Scientist: Here is the target, a cytochrome c domain-containing protein from Devosia epidermidihirudinis, possibly one domain of the full protein: MPSFVIASTTAYAEDNLPSASFTAAQAQRGHDQYRRNCLDCHGENLDDGEFGGAPLRGNSFRSKWFDSNADFLFDYMQAAMPPDRPGTLSDATYADILAYVLSRNNVAAGSAELPSNFDALAELMIRQ
And here is the starting binder, a 64-residue minibinder: QSDDEDDRREFRFPLRNLPRYYRRYRRLGHSPAYFARQFFPQARKFGGVDLDEVRRRIAAVIAQ
Where does the binder sit?

Colleague: On a patch of the target built from helices and the loops between them. Its middle is aromatic, with Trp65, Phe72 and Tyr76. Around that lie acidic residues, Asp71, Asp75, Asp119 and Glu123, with Glu14 off to one side and Lys64 as a basic spot. The binder lays two helices over it. Helix 1 brings arginines to the acids: Arg20 to Asp75, Arg24 to Asp71, Arg27 to Asp119. Helix 2 and the loop after it cover Lys64, Trp65 and Phe72 with Gln38, Phe39, Gln42, Lys45 and Phe46. Nothing here has been tested at the bench; the structures and the effects on stability are all model-based predictions.

Scientist: Then the starting binder is the current lead. Take Arg37 in the binder's helix 2, which forms a salt bridge with the target's Glu14. What does R37V do?

Colleague: This mutant is predicted to destabilize the complex, so the current lead stays. Val37 has no lasting contact with the target, the binder shifts in its site, and binder Phe11 loses its contact with Tyr76. A likely reason is charge: valine is neutral and cannot pair with Glu14.

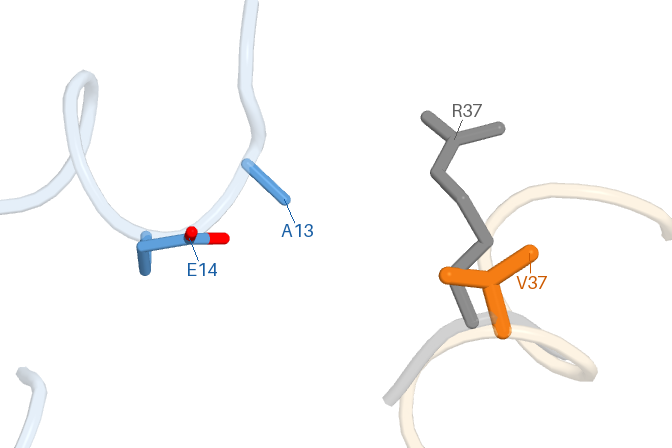
Close-up of R37V with the target's Ala13 and Glu14 in blue, the old side chain in gray and the new one in orange. Here and below, any dashes link polar atoms that lie close in one sampled model; the description keeps to bonds found in a majority of the models.

Scientist: Next is a triple mutant, R24Y/F39I/K45E. Arg24 bridges to Asp71 and lies against Phe118 and Ala122. Phe39 rests on Phe72. Lys45 lies along Lys64 and hydrogen-bonds to Ser68 and to the backbone of Phe66.

Colleague: Together, the three swaps are predicted to destabilize the complex strongly, and none is kept. The model cannot place this mutant reliably, so there are no new contacts to describe. R24Y removes a positive charge facing Asp71, and K45E puts a negative one where a lysine was. Either could contribute, but the trial cannot say which swap does the harm.

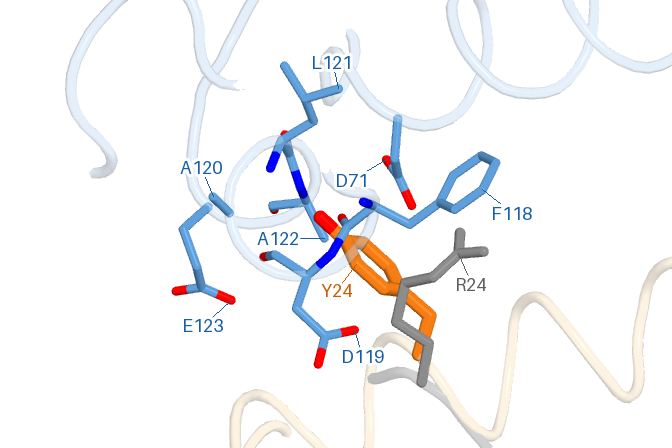
Close-up of R24Y, with the mutant laid onto the earlier design's pose and the target's Asp71, Phe118, Asp119, Ala120, Leu121, Ala122 and Glu123 drawn.

Scientist: Now E10I, in helix 1. Glu10 only grazes the target's Ala54.

Colleague: Here the complex is predicted to be stabilized, and E10I becomes part of the current lead. Ile10 now rests against Trp65 and Tyr76. Elsewhere, binder Asp7 gains a salt bridge with Lys64, Phe13 reaches Ala79, and Lys45 trades its bond to Ser68 for one to the backbone of Asp67. Phe11 loses Tyr76, and Tyr34 loses its hydrogen bond to Asn69. The simplest inference is that a greasy side chain suits this aromatic surface better than a charged one.

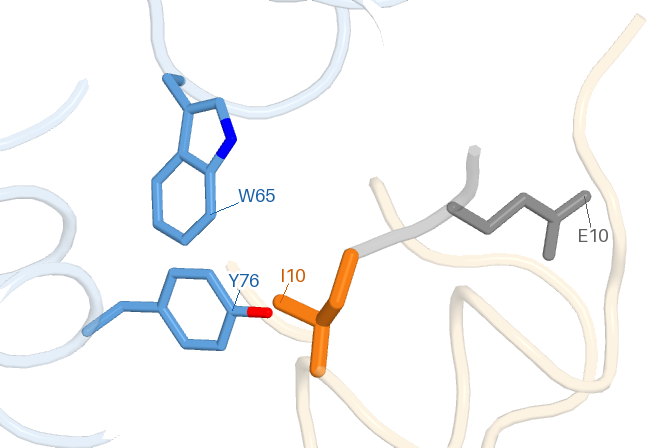
Close-up of E10I, with the old binder laid onto the new pose and the target's Trp65 and Tyr76 drawn.

Scientist: With Ile10 in place, what about K45N? Lys45 lies along Lys64 and hydrogen-bonds to the backbone of Phe66 and Asp67.

Colleague: Predicted stability barely moves, so the current lead is unchanged. Asn45 makes no lasting contact. The binder's Asp7 loses Lys64 and Ile10 loses Trp65, while the backbone of Ser31 gains a hydrogen bond to Glu14 and Tyr34 regains Asn69. Perhaps these gains offset the losses. Asparagine is shorter than lysine and uncharged, which fits the missing contacts.

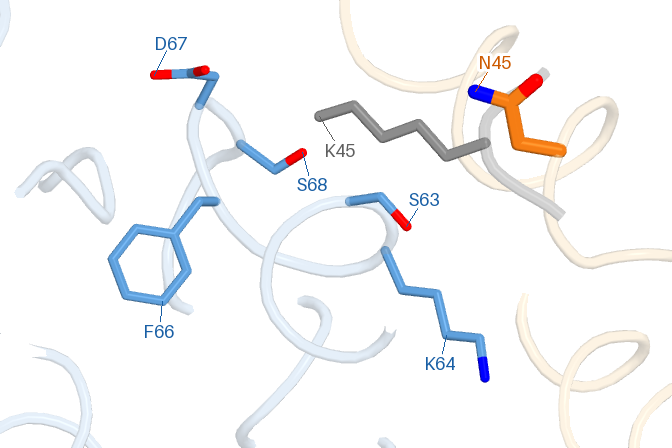
Close-up of K45N with the target's Ser63, Lys64, Phe66, Asp67 and Ser68.

Scientist: And D6H, near the start of helix 1? Asp6 has no lasting contact with the target.

Colleague: About neutral, by prediction, so the swap is not carried forward. His6 does settle against Ala54, and Tyr34 picks up a hydrogen bond to Asn69. Ala54 is small and offers little surface, which may be why the new contact brings no clear benefit.

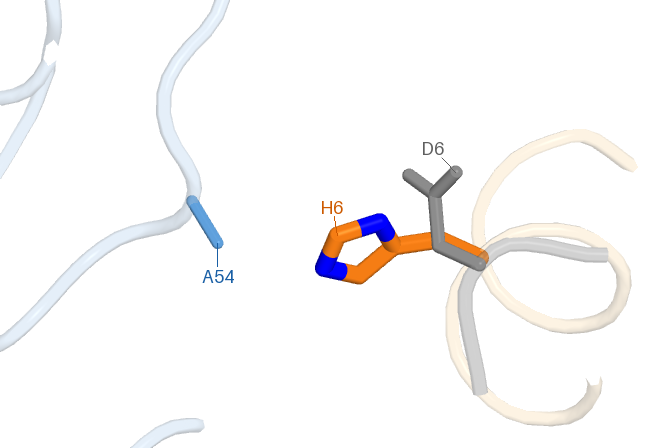
Close-up of D6H with the target's Ala54.

Scientist: Tyr34 keeps coming up. It sits in helix 2, with only light contact to Glu14, Leu17 and Asn69. What follows from Y34P?

Colleague: A strongly destabilized complex, according to the prediction; the current lead keeps Tyr34. The mutant has no dependable placement, so its contacts cannot be read. Proline generally disrupts a helix when it falls inside one, so the damage may be to the binder's own fold more than to the few contacts lost.

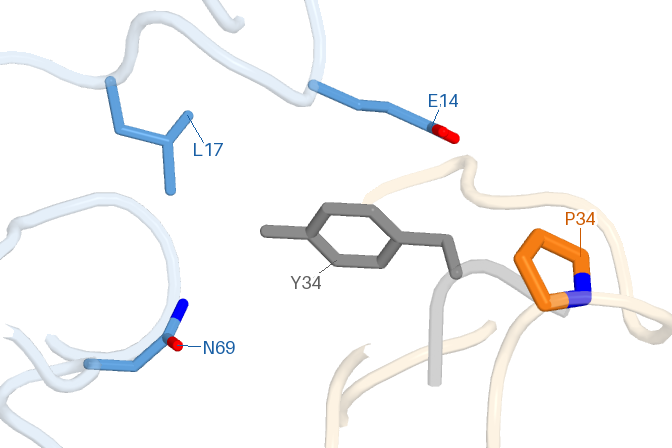
Close-up of Y34P, with the mutant laid onto the earlier design's pose and the target's Glu14, Leu17 and Asn69 drawn.

Scientist: Another triple: F13L/Y25F/H30Y. Phe13 covers Asp75, Tyr76 and Ala79. Tyr25 lies against Asn69, Asp71 and Ala122 and hydrogen-bonds to Asp71. His30, in the loop between the helices, hydrogen-bonds to Glu123.

Colleague: The three together are predicted to destabilize the complex by a large margin, and all are dropped. Again the model gives no trustworthy position for the mutant. Y25F certainly removes the hydroxyl, and with it any hydrogen bond that group makes, but the blame cannot be divided among the three.

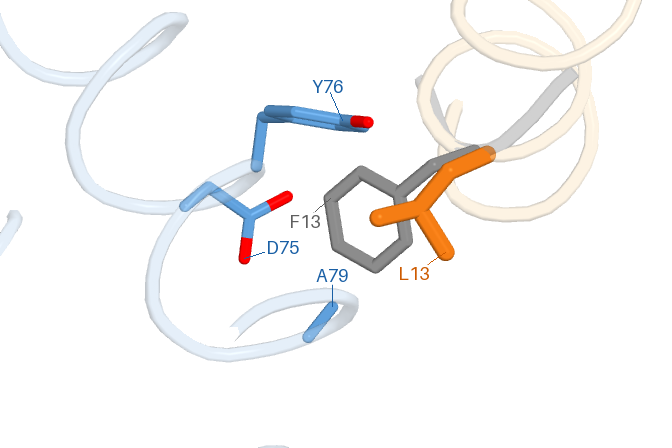
Close-up of F13L with the target's Asp75, Tyr76 and Ala79.

Scientist: What about L28G? Leu28 is in helix 1, against Asp119 and Glu123.

Colleague: That swap is predicted to be strongly destabilizing, so Leu28 stays. Gly28 has no side chain to reach the target. Some contacts appear elsewhere: Phe13 with Ala80, Tyr21 with Phe118, Lys45 with Ser68. Phe13 loses Asp75. The likely cost is the lost leucine side chain, perhaps made worse by glycine's tendency to loosen a helix.

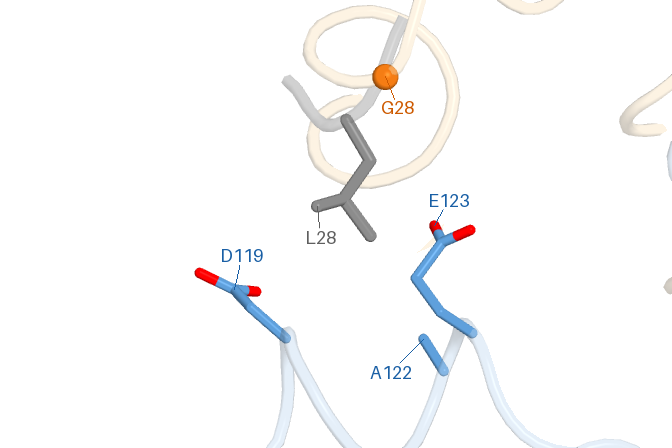
Close-up of L28G with the target's Asp119, Ala122 and Glu123.

Scientist: Back to Tyr34, with its light touch on Glu14, Leu17 and Asn69. Does Y34R, which avoids proline, behave differently?

Colleague: It fares badly too: the complex is predicted to be strongly destabilized, and the current lead is kept. Arg34 makes only slight contact with Ala13 and Leu17. The binder shifts, Asp7 loses Lys64, and Ile10 loses both Trp65 and Tyr76. Those losses fit the result, but the contacts at position 34 do not explain why arginine would cause them.

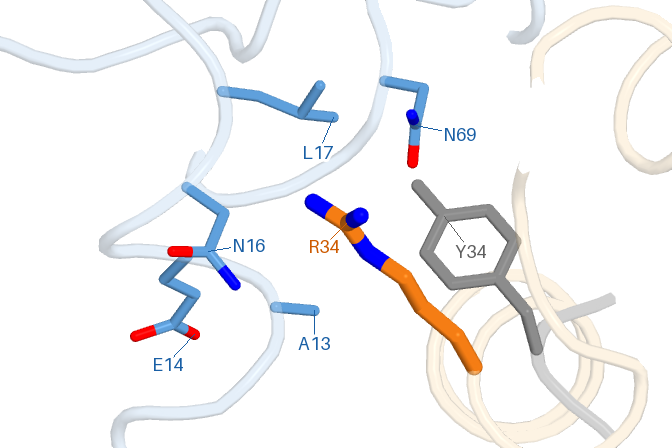
Close-up of Y34R with the target's Ala13, Glu14, Asn16, Leu17 and Asn69.

Scientist: Next, three swaps in helix 1: R9Q/F13H/Y21I. Arg9 has no lasting contact. Phe13 covers Asp75, Tyr76 and Ala79. Tyr21 lies on Phe72 and Asp75 and hydrogen-bonds to Asp75.

Colleague: As a set, they are predicted to stabilize the complex, and all three join the current lead. Gln9 still touches nothing lasting. His13 rests on Tyr76, Ala79 and Ala80. Ile21 keeps Phe72 and Asp75 but gives up the hydrogen bond. Nearby, Arg24 lies closer along Asp71, and Tyr25 gains Phe72 and a hydrogen bond to Asn69, while Ile10 loses Trp65. Ile21 suggests that a greasy side chain is enough beside Phe72, but the gain belongs to the set and cannot be assigned to one swap.

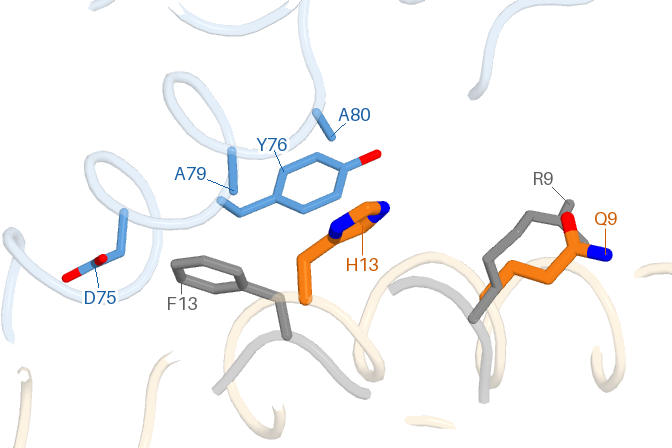
Close-up of F13H and R9Q with the target's Asp75, Tyr76, Ala79 and Ala80.

Scientist: In this lead Arg24 bridges to both Asp71 and Asp75 and lies against Phe118. What if it becomes an aromatic, R24W?

Colleague: The prediction is strong destabilization, and Arg24 remains. No reliable pose comes out for Trp24. The plain inference is charge: tryptophan is large and could cover Phe118, but it cannot answer two aspartates.

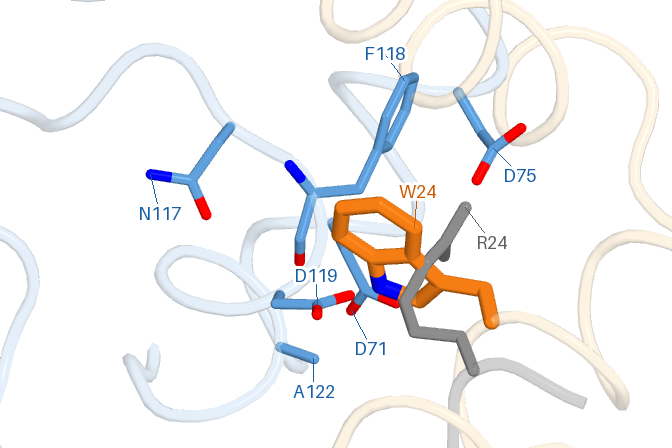
Close-up of R24W, with the mutant laid onto the earlier design's pose and the target's Asp71, Asp75, Asn117, Phe118, Asp119 and Ala122 drawn.

Scientist: Then F46L. Phe46 sits in the loop after helix 2, against Lys64 and Trp65.

Colleague: It is predicted to destabilize the complex, so the current lead keeps Phe46. Leu46 still meets Trp65 but no longer Lys64. Asp7 loses its salt bridge with Lys64, and Ile10 loses Tyr76. Leucine is smaller and not aromatic, so it probably covers this corner less well.

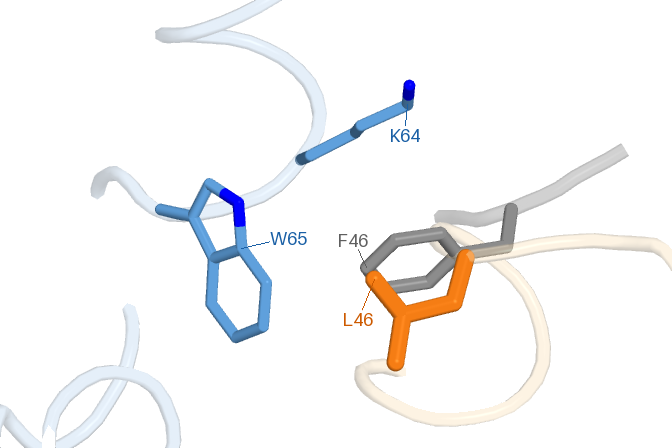
Close-up of F46L with the target's Lys64 and Trp65.

Scientist: Ile10 now touches only Tyr76. Would a long, charged side chain do as well there, as in I10K?

Colleague: No, the mutant is predicted to be destabilizing, and Ile10 stays. Lys10 has no lasting contact. Asp7 loses Lys64 and His13 loses Tyr76, though Lys45 gains a hydrogen bond to the backbone of Ser63. With glutamate also the poorer choice here, the position seems to favor a greasy side chain over a charge of either sign.

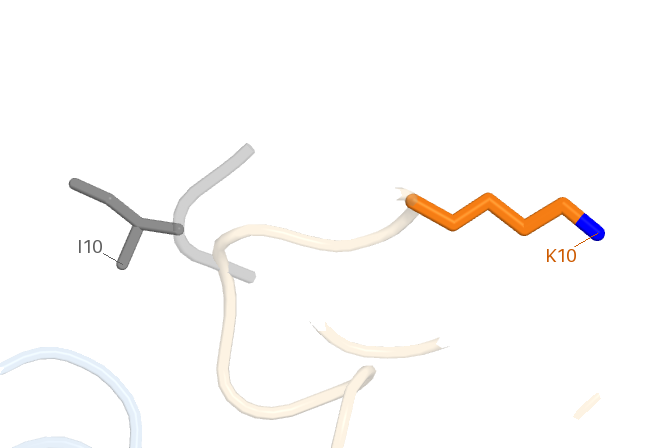
Close-up of I10K, with the old binder laid onto the new pose and no target residue close enough to be drawn.

Scientist: Try position 24 once more, with something small: R24V. Arg24 still holds Asp71 and Asp75 and lies on Phe118.

Colleague: Strong destabilization is predicted here as well, and the current lead does not change. This time the pose is readable. Val24 rests on Phe118 and Asp119, Asn17 touches Asp75, Arg20 reaches Phe118, and Leu28 reaches Glu123. Yet both salt bridges of residue 24 are gone. Since contact with Phe118 survives, the missing charge is the likelier cause.

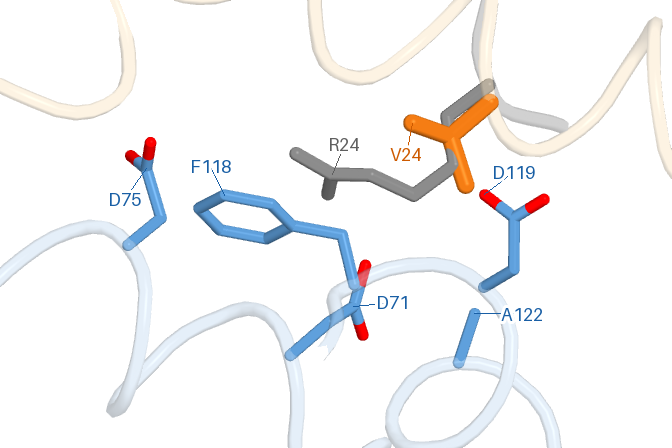
Close-up of R24V with the target's Asp71, Asp75, Phe118, Asp119 and Ala122.

Scientist: Now Q42F in helix 2. Gln42 lies against Trp65 and Phe72 and hydrogen-bonds to Ser68 and to the backbone of Lys64.

Colleague: A large stabilization is predicted, and Phe42 enters the current lead. It gives up both hydrogen bonds but rests on Trp65, Ser68 and Phe72. Ile10 recovers Trp65, and Gln38 reaches Asn69. Probably an aromatic ring suits a spot between two aromatic residues better than a polar amide does, by enough to outweigh the lost bonds.

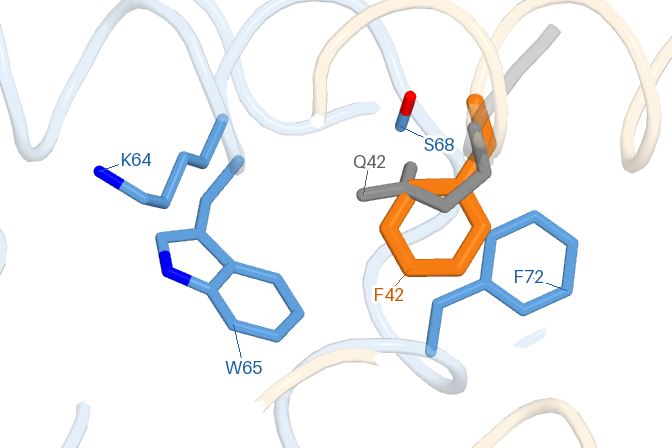
Close-up of Q42F with the target's Lys64, Trp65, Ser68 and Phe72.

Scientist: With Phe42 in place, consider R24Y/L28K/F46V. Arg24 bridges to Asp71 and Asp75 and touches Phe118. Leu28 lies on Asp119, and Phe46 on Lys64 and Trp65.

Colleague: The combination is predicted to destabilize the complex strongly, and the current lead stands. The binder is placed differently on the target, and Tyr24, Lys28 and Val46 all lack lasting contacts. Losing the arginine's charge and the phenylalanine's bulk could both matter, but the trial does not separate them.

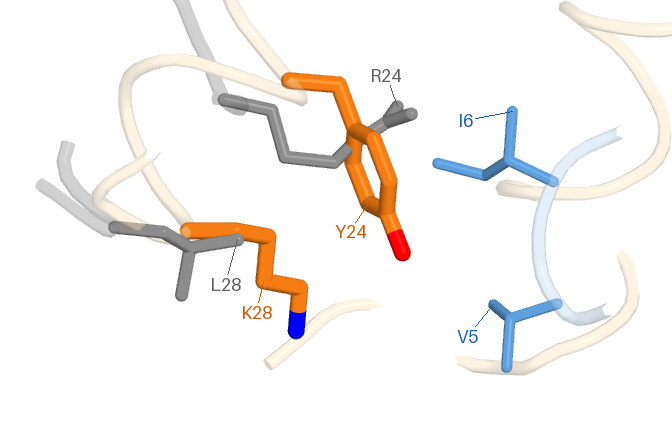
Close-up of R24Y and L28K, with the old binder laid onto the new pose and the target's Val5 and Ile6 drawn.

Scientist: What about P14F? Pro14, in helix 1, just brushes Tyr76.

Colleague: Little change is predicted, so Pro14 stays. Phe14 does find Trp65, Phe72 and Tyr76, and His13 gains a hydrogen bond to Asp75. In exchange, His13 loses Ala80, Asn17 loses its hydrogen bond to Asp75, and Ile21 loses Asp75. The new aromatic contact may simply be paid for by its neighbors.

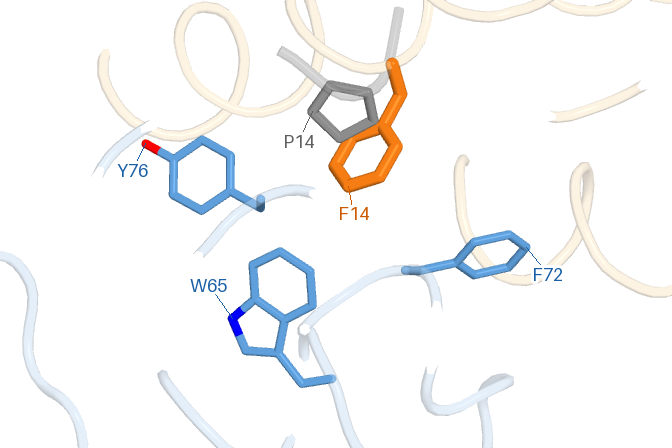
Close-up of P14F with the target's Trp65, Phe72 and Tyr76.

Scientist: Does F46L look any different now that Phe42 is next to the same tryptophan? Phe46 still covers Lys64 and Trp65.

Colleague: It looks worse: the complex is predicted to be strongly destabilized, and Phe46 is kept. No reliable pose is available, so the larger effect has no visible explanation. The direction matches the earlier F46L result, and leucine's smaller, non-aromatic side chain remains the likely reason.

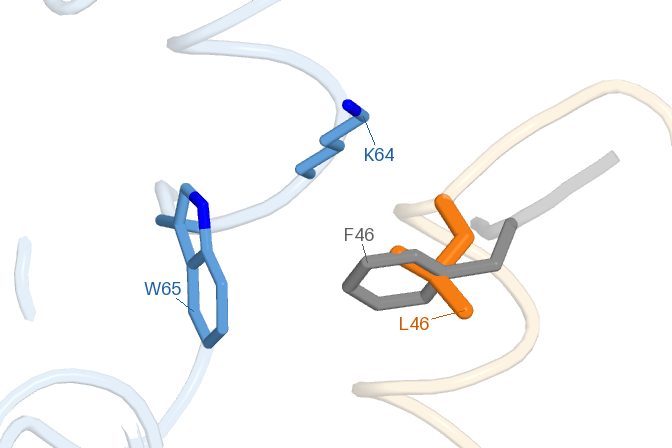
Close-up of F46L with the target's Lys64 and Trp65.

Scientist: And D6H in this background, where Asp6 again has no lasting contact?

Colleague: Roughly neutral, the prediction says, so it is not adopted. His6 touches nothing lasting either. A position that stays clear of the target has little to gain or lose from such a swap.

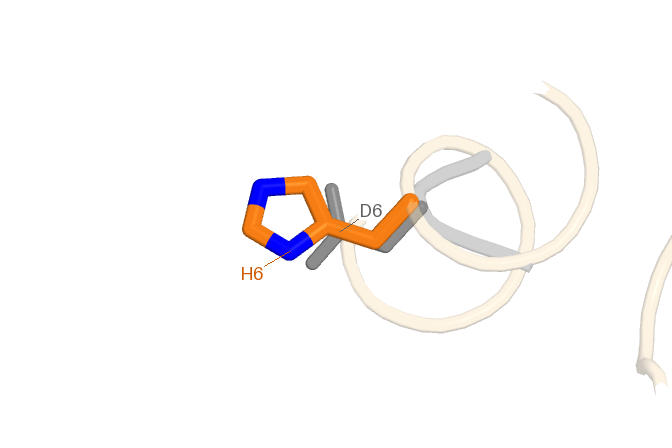
Close-up of D6H, with no target residue close enough to be drawn.

Scientist: So which design comes out on top?

Colleague: The one carrying E10I, R9Q/F13H/Y21I and Q42F, predicted to be far more stable in complex than the starting binder: QSDDEDDRQIFRHPLRNLPRIYRRYRRLGHSPAYFARQFFPFARKFGGVDLDEVRRRIAAVIAQ

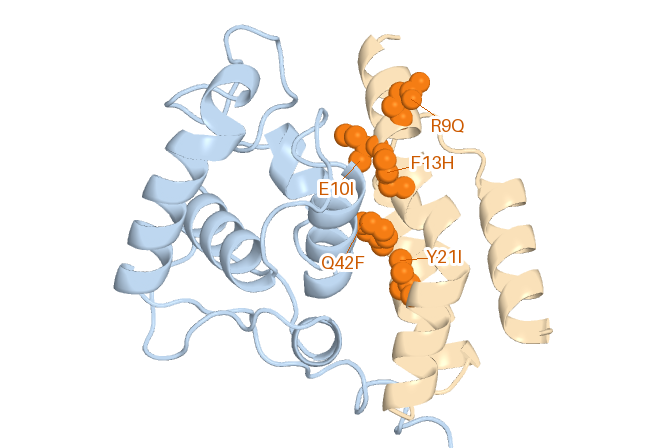
The whole final complex, with the target in pale blue, the binder in pale orange and the side chains that differ from the start as orange spheres.

Scientist: What does this target want from a binder, then?

Colleague: The predictions favor greasy side chains over its aromatic middle and positive charge facing its acids. Over Trp65, Phe72 and Tyr76, position 42 prefers phenylalanine to glutamine, the largest gain from a single swap. Position 10 prefers isoleucine to glutamate or lysine. Position 46 wants phenylalanine: leucine loses ground in two backgrounds, and valine appears only in a failed combination.

Among the acids, keep arginine at 24, facing Asp71 and Asp75. Tryptophan and valine each fail there alone, and tyrosine fails in two combinations. Arginine at 37, facing Glu14, also beats valine. Arg20 and Arg27 make similar salt bridges, but no swap tests them.

Keep leucine at 28, since glycine is poor and lysine appears only in a failed set. Keep tyrosine at 34 too, although its few contacts do not explain why proline and arginine do so badly.

Some positions are forgiving. D6H and P14F change little, and so does K45N, at least before Phe42 arrives. The benefit of Gln9, His13 and Ile21 is known only for the three together.

What to avoid is a charge at position 10, a neutral residue at 24 or 37, and a proline inside helix 2. Nor is a new contact a gain in itself: Phe14 finds three aromatic residues, and its neighbors lose contacts of their own.